# Designing a minibinder against the TrpR-like protein YerC/YecD

Target, from the Parcubacteria group: MSKIKPYEIDSKEKKEIINDMFEVIECLKTKQEIIDFLLGLFTASEALMMARRIQIAKLILNKKSYSDIREKVGASSHTIQRVEQWLYNNEGKNVTWLKKCLVGEDKKEKSSRRYRYSTSSLDKYAHHRFIKDLFGL

Starting binder: DDDEEKLRMFAFAGLLAKYVIVEYKEDDDDDDEEIIEAAYEALHDSRQAALDFVDSIDDDDDDQ

Co-folded model of the target and the binder:
């Protein structure tokens, strides 16, 4: 009858697939190549959802309240709660790598700032603007 | 499925890190080098987290 089940791919093959994917990611050299690769793997809706969740995670790590996060991102309390659970689930292992992804922004706050510092409005707008720039709009 | 969502987040974080690398390399600013190094580290950590997560799932499945 039915023959193939989803878990027939063994761990070694799954890891090879993941390694191949990251090798391709590391070879991408332009924003356009990155956008093309992302759209080949995710729908635009999935990509936007993930980008929004990363932005929420950054705000949680910077100790912003749910009210502040809703105002800045427009996300529901339910979505913010799911991101928080993901961050601190599994003994905080997810927090470790995400904090490293965000370290560059902490360093920017340390340097002397010019008008890049007016970017708080830009950060809210840049989330959608990043996606539009990725699509060439 | 929560497992697929976690794997998608690891892949997306890697793509975001790569986007940051490409964006800041285009600026050709020496002050951006620390940001680029942090983004490379994040890319590496995203890859390792995805591999570790797959190991954790498959260990549970091997009993069946």
């Amino acid at each position: 009858m039915s023959k193939i089940k989803p878990y027939e791919i063994d761990s070694k093959e799954k890891k090879e697939i993941i390694n191949d994917m990251f090798e391709v990611i590391e070879c991408l050299k332009t924003k356009q190549e990155i956008i093309d690769f992302l759209l080949g793997l995710f729908t635009a809706s999935e990509a936007l959802m993930m980008a929004r969740r990363i932005q929420i995670a950054k705000l949680i790590l910077n100790k912003k309240s749910y009210s502040d996060i809703r105002e800045k991102v427009g996300a529901s309390s339910h979505t913010i709660q799911r991101v928080e659970q993901w961050l601190y689930n599994n003994e905080g292992k997810n927090v470790t790598w995400l904090k490293k992804c965000l370290v560059g922004e902490d360093k920017k706050e340390k340097s002397s700032r010019r008008y890049r510092y007016s970017t708080s409005s830009l950060d809210k707008y840049a989330h959608h603007r990043f996606i539009k720039d990725l699509f060439g709009l | 499925d929560d497992d697929e969502e976690k794997l998608r987040m690891f892949a997306f974080a890697g793509l975001l890190a790569k986007y940051v690398i490409v964006e800041y390399k285009e600026d050709d600013d020496d002050d951006d080098e620390e940001i680029i190094e942090a983004a490379y580290e994040a890319l590496h950590d995203s890859r390792q987290a995805a591999l570790d997560f797959v190991d954790s799932i498959d260990d549970d499945d091997d009993d069946q």

The binder's first helix lay along a hydrophobic surface that included target Leu38, Met50 and Ile54, with target Arg53 and Arg82 at one end and Lys31 at the other. Its second helix ran alongside target Ser11 to Glu26.

Structures and outcomes alike came from a model's predictions, with nothing measured at the bench. Each step made replacements in the baseline, the best binder so far.

## Step 1: E5F, V22S, A49Y

Binder Glu5 formed salt bridges with target Arg53 and Arg82, Val22 touched target Lys29, Thr30 and Ile34, and Ala49 had no consistent partner. The variant ranked far lower. It could not be placed reliably, so lost charge pairing and packing were only possible causes.

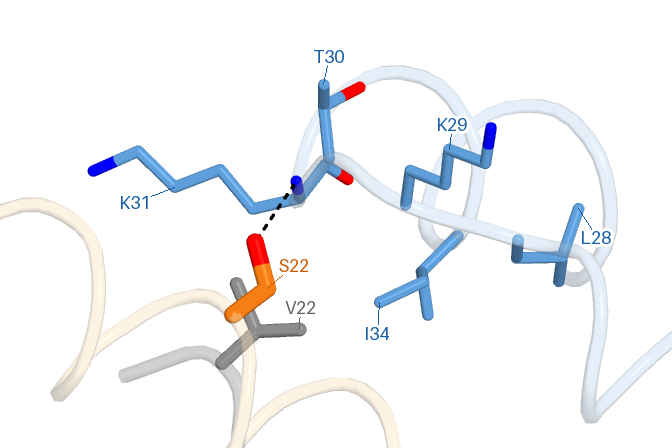
V22S near target Lys29, Thr30 and Ile34, with the old side chain gray, the new one orange and target residues blue. Throughout, dashed lines are the polar contacts of just the one model drawn; the text counts only contacts that most of the models share.

## Step 2: E5F, F12Y, R47V

Binder Glu5 paired with the target arginines, Phe12 sat among target Leu38, Met50 and Ile54, and Arg47 bridged to target Glu23 and Glu26. This set was predicted to be severely damaging. No dependable structure emerged, though burying a hydroxyl and removing salt bridges could both be costly.

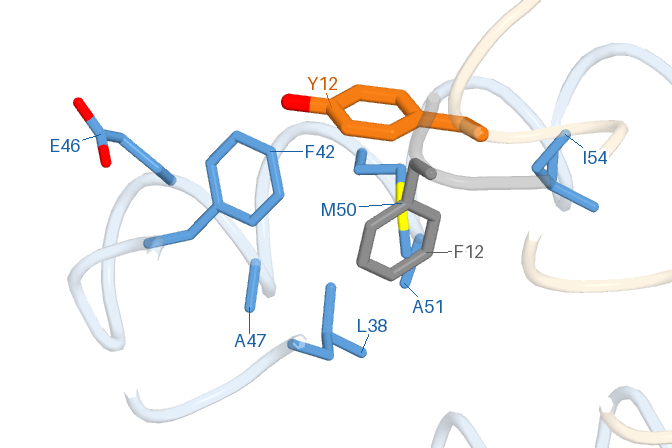
F12Y among target Leu38, Met50 and Ile54.

## Step 3: E23Y, Y24F

Binder Glu23 paired with target Lys31, while Tyr24 made no lasting contact. The result was a poorer predicted binder. In a shifted pose, Phe24 reached target Cys101 and Tyr23 still touched target Lys31, but packing apparently did not make up for the salt bridge.

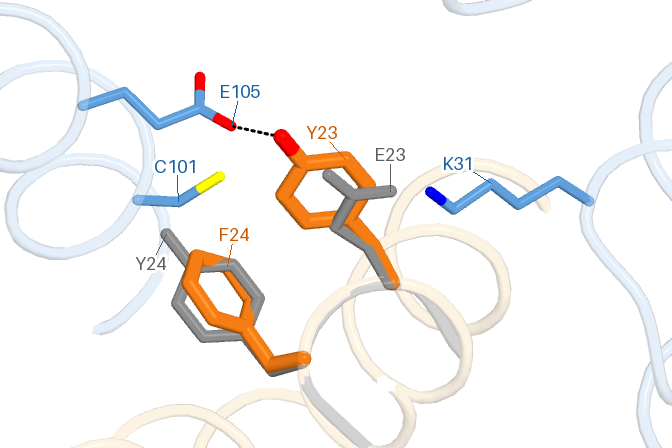
E23Y and Y24F near target Lys31 and Cys101, with the old binder overlaid on the new pose.

## Step 4: F12L, A42Y, V54M, D58L

Binder Phe12 occupied the hydrophobic pocket, Ala42 grazed target Lys100 and Cys101, Val54 touched target Lys14 and Ile18, and Asp58 bonded to target Ser11 and Lys14. The combination ranked lower. Its placement was too uncertain to show why.

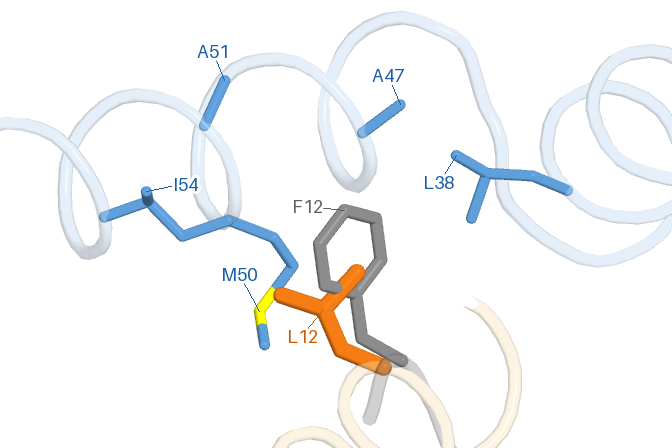
F12L among target Leu38, Met50 and Ile54.

## Step 5: K18R, Y24Q, L43K, D61N

Binder Lys18 hydrogen-bonded to the target backbone at Glu26 and Leu28, Leu43 rested on target Phe22 and Glu26, and Tyr24 and Asp61 lacked regular partners. These replacements were predicted to be deleterious. The binder shifted, and Arg18 kept the backbone bonds but approached the like-charged target Lys29. Lys43 left target Phe22 and paired with target Glu26, which binder Arg47 released, suggesting competition for that carboxylate.

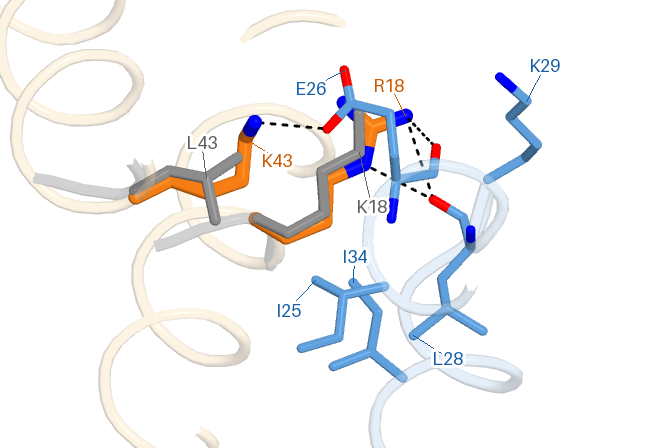
K18R and L43K near target Glu26, Leu28 and Lys29.

## Step 6: L43N, D55W

Binder Leu43 covered target Phe22, and Asp55 bonded to target Ser11 and Lys15. A much poorer predicted binder resulted. Without a trustworthy pose, the loss of hydrophobic cover and charge pairing remained a tentative explanation.

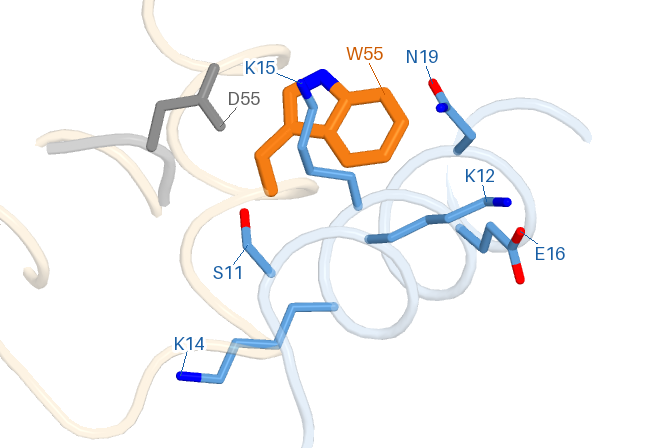
D55W near target Ser11 and Lys15, overlaid on the baseline pose.

## Step 7: R8V, F12L, L43Y

Binder Arg8 lay against target Phe42 and Met50, Phe12 filled its pocket, and Leu43 touched target Phe22 and Glu26. The design ranked lower. In the altered pose, Tyr43 hydrogen-bonded to the target Phe22 backbone, but Val8 lost target Phe42 and Leu12 retained only target Met50 and Ile54. The smaller side chains probably underfilled this surface.

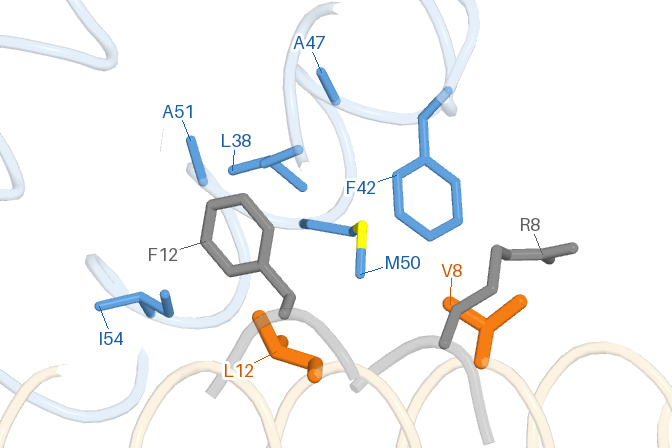
F12L and R8V near target Phe42, Met50 and Ile54.

## Step 8: A13S, A42G

Binder Ala13 touched target Trp97, and Ala42 brushed target Lys100 and Cys101. The pair was predicted to be advantageous and became the baseline. Ser13 hydrogen-bonded to target Trp86, and the binder moved, bringing Ala17 onto target Trp97 and Val20 onto target Cys101. Either the hydroxyl or the room left by Gly42 may have favored this seating.

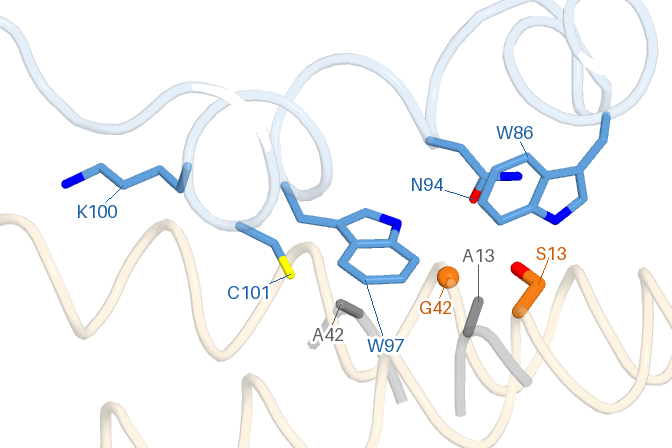
A13S and A42G near target Trp86, Trp97 and Cys101.

## Step 9: V20I, V54I

Binder Val20 contacted target Trp97 and Cys101, and Val54 contacted target Lys14 and Ile18. The variant ranked higher and was carried forward. Ile20 kept target Cys101, Ile54 lay along target Lys14 and Lys15, and binder Tyr19 gained a hydrogen bond to the target Arg129 backbone. Slightly larger branched side chains may have fitted more snugly.

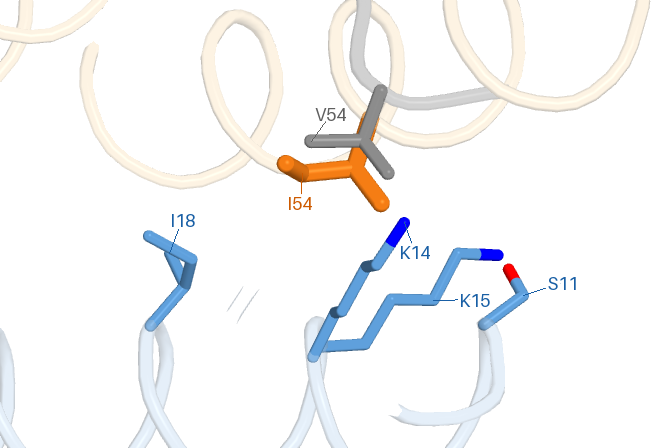
V54I beside target Lys14, Lys15 and Ile18.

## Step 10: E26K, R47K

Binder Glu26 paired with target Lys31, and binder Arg47 with target Glu23 and Glu26. The lysines were predicted to be damaging. Those salt bridges all disappeared, although Lys47 still met target Asn19 and Phe22. Keeping the charge at position 47 was apparently no substitute for arginine's longer, forked side chain.

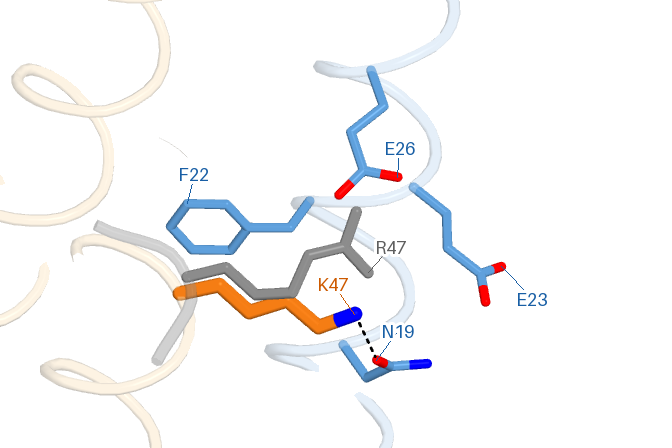
R47K near target Asn19, Phe22, Glu23 and Glu26.

## Step 11: D2P, R8K

Binder Asp2 paired with target Arg82, while Arg8 now touched target Phe42 and bridged to target Glu46. The predicted effect was neutral, so the baseline stayed. Lys8 preserved the arginine's contacts, whereas Pro2 had no partner, suggesting that the Asp2 bridge mattered little.

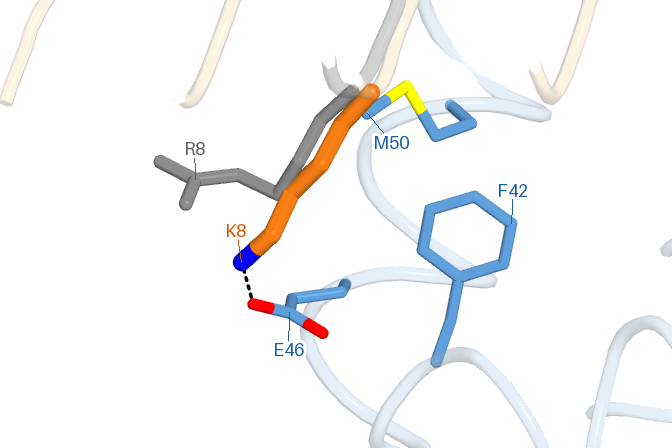
R8K beside target Phe42, Glu46 and Met50.

## Step 12: Y24R, E34T

Binder Tyr24 and Glu34 only skimmed target Ala126 and Lys100, respectively. The replacements were predicted to be tolerated, without gain, and were not kept. Arg24 paired with target Glu105 but sat near target Lys108, so attraction and repulsion may have cancelled.

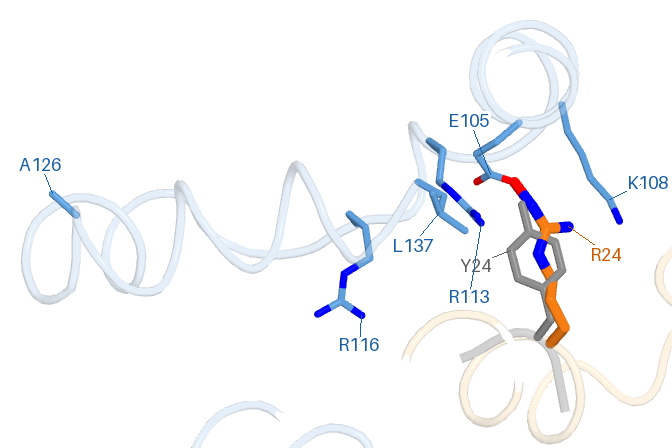
Y24R near target Glu105, Lys108 and Ala126.

## Step 13: K6M, R8K, A49G, D59A

Binder Arg8 engaged target Phe42 and Glu46, while Lys6, Ala49 and Asp59 had no stable contacts in this baseline. This design was a better predicted binder and was adopted. Met6 settled against target Arg82, Gln85 and Trp86, Lys8 kept the salt bridge, and Gly49 and Ala59 made little or no contact. Methionine's flexible, nonpolar chain plausibly helped, although it was never tested alone.

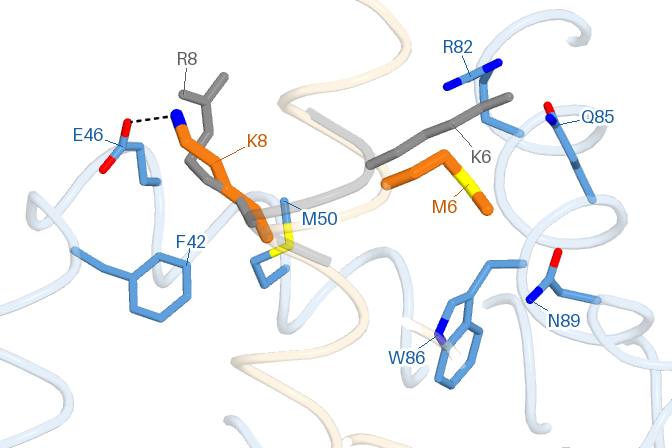
R8K and K6M near target Glu46, Gln85 and Trp86.

## Step 14: A17I, L51Y

Binder Ala17 touched target Trp97, and Leu51 touched target Lys15, Ile18 and Asn19. The variant ranked about level with the baseline, which stood. Ile17 added target Leu98 and Tyr51 hydrogen-bonded to target Asn19, but as the pose moved, binder Leu16 lost target Trp97 and Phe135. The exchanges seemed to balance.

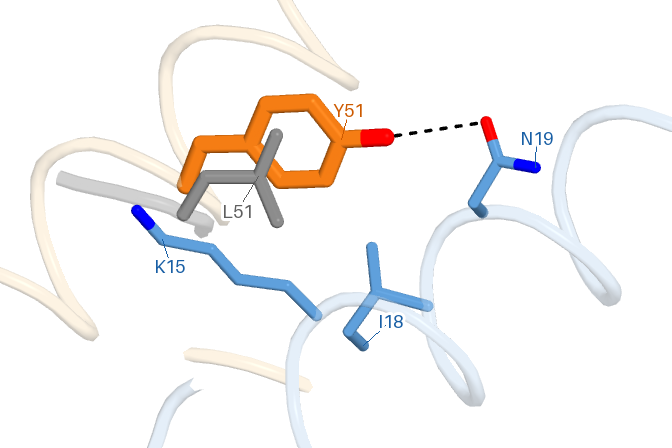
L51Y beside target Lys15, Ile18 and Asn19.

## Step 15: E23G, R47A

Binder Glu23 bridged to target Lys31 and Lys132, and binder Arg47 to target Glu23 and Glu26. Shortening both was predicted to be deleterious. Gly23 hardly reached the target, Ala47 kept only target Phe22, and binder Glu26 also lost target Lys31. Reduced charge pairing was the likely cause.

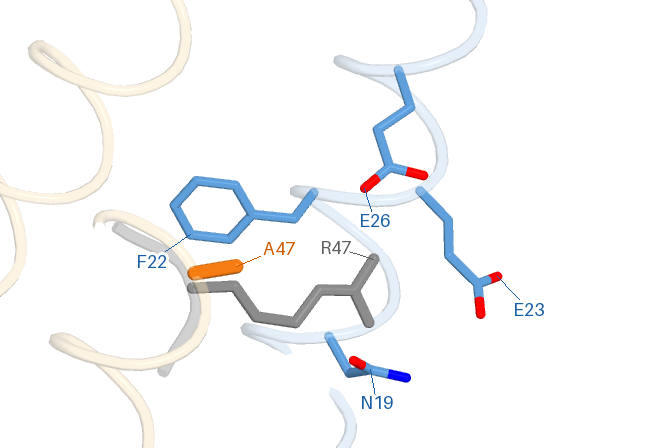
R47A near target Phe22, Glu23 and Glu26.

## Step 16: F10Y, D27L, D28G

Binder Phe10 rested against target Trp86 and Asn89, while Asp27 and Asp28 had no regular partners. The design ranked higher and became the baseline. Tyr10 kept target Trp86 and hydrogen-bonded to target Asn89, Leu27 grazed target Arg114, and Gly28 stayed free. The added hydroxyl offered a likely reason, though removing the aspartates could also have contributed.

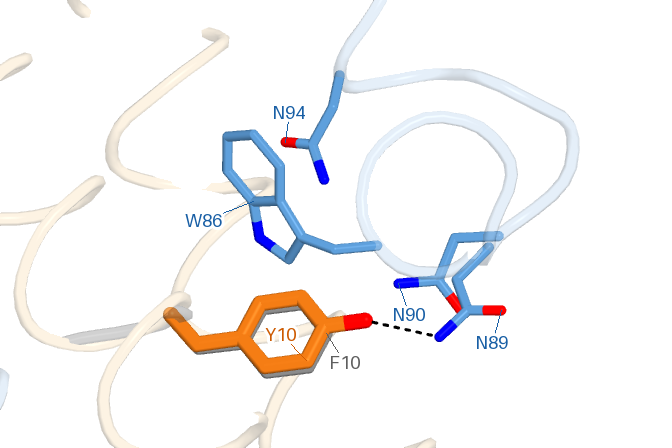
F10Y beside target Trp86 and Asn89.

## Step 17: K8E, R47Y, L51K, D52S

Binder Lys8 and Arg47 paired with target glutamates, Leu51 covered target Lys15, Ile18 and Asn19, and Asp52 brushed target Asn90. The outcome was a poorer predicted binder. Glu8 faced the like-charged target Glu46, Tyr47 kept target Asn19 but formed no salt bridges, and Lys51 and Ser52 made only glancing contact. Mismatched charge and looser packing probably both counted.

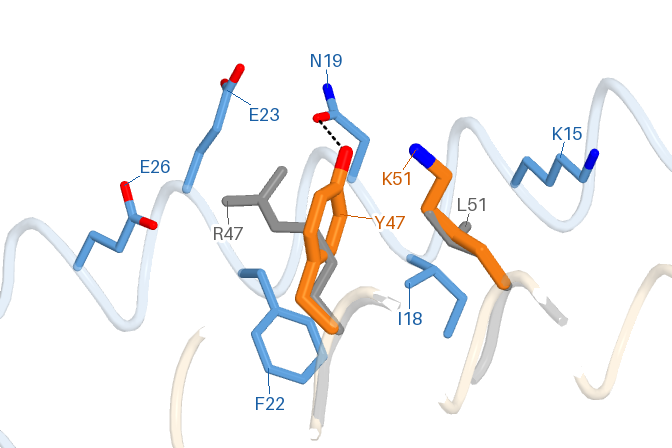
R47Y and L51K near target Lys15, Asn19, Glu23 and Glu26.

## The final design

The best design, from step 16, carried K6M, R8K, F10Y, A13S, V20I, D27L, D28G, A42G, A49G, V54I and D59A. It ranked far higher than the start, with a confidently predicted interface.

Final binder: DDDEEMLKMYAFSGLLAKYIIVEYKELGDDDDEEIIEAAYEGLHDSRQGALDFIDSIDADDDDQ

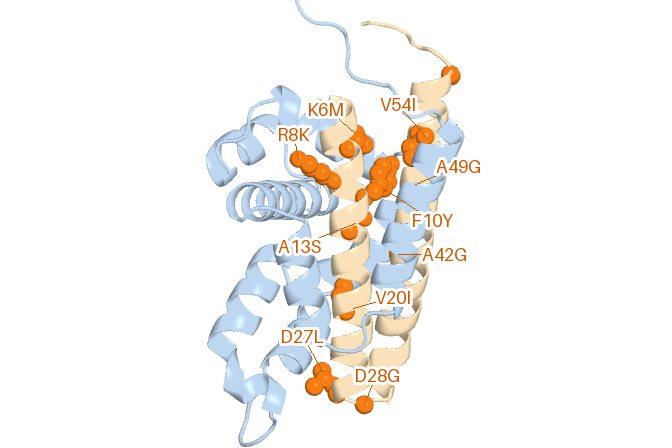
The final complex, with the target pale blue, the binder pale orange and side chains that differ from the start as orange spheres.

## What this target wants from a binder

The predictions favor a hydrophobic first helix, with binder Phe12 in the pocket of target Leu38, Met50 and Ile54, supported by binder Met9, Leu15, Leu16, Tyr19 and Ile20. Around target Trp86 and Asn89, they favor nonpolar packing mixed with hydroxyl groups, supplied by binder Met6, Tyr10 and Ser13. On the second helix, they favor a tiny residue at 42 and nonpolar bulk at 43, 51 and 54, facing target Phe22 and Ile18.

Complementary charges border this core: binder Glu5 meets target Arg53, lysine or arginine at 8 meets target Glu46, binder Glu23 and Glu26 meet target Lys31, and binder Asp55 meets target Lys15. At position 47, only arginine among the residues tried bridged to target Glu23 and Glu26.

The predictions disfavor shrinking or hydroxylating binder Phe12, replacing Arg47 or Glu23, making position 43 polar, and bringing like charges together. Because replacements always came in groups, each of these preferences remains an inference.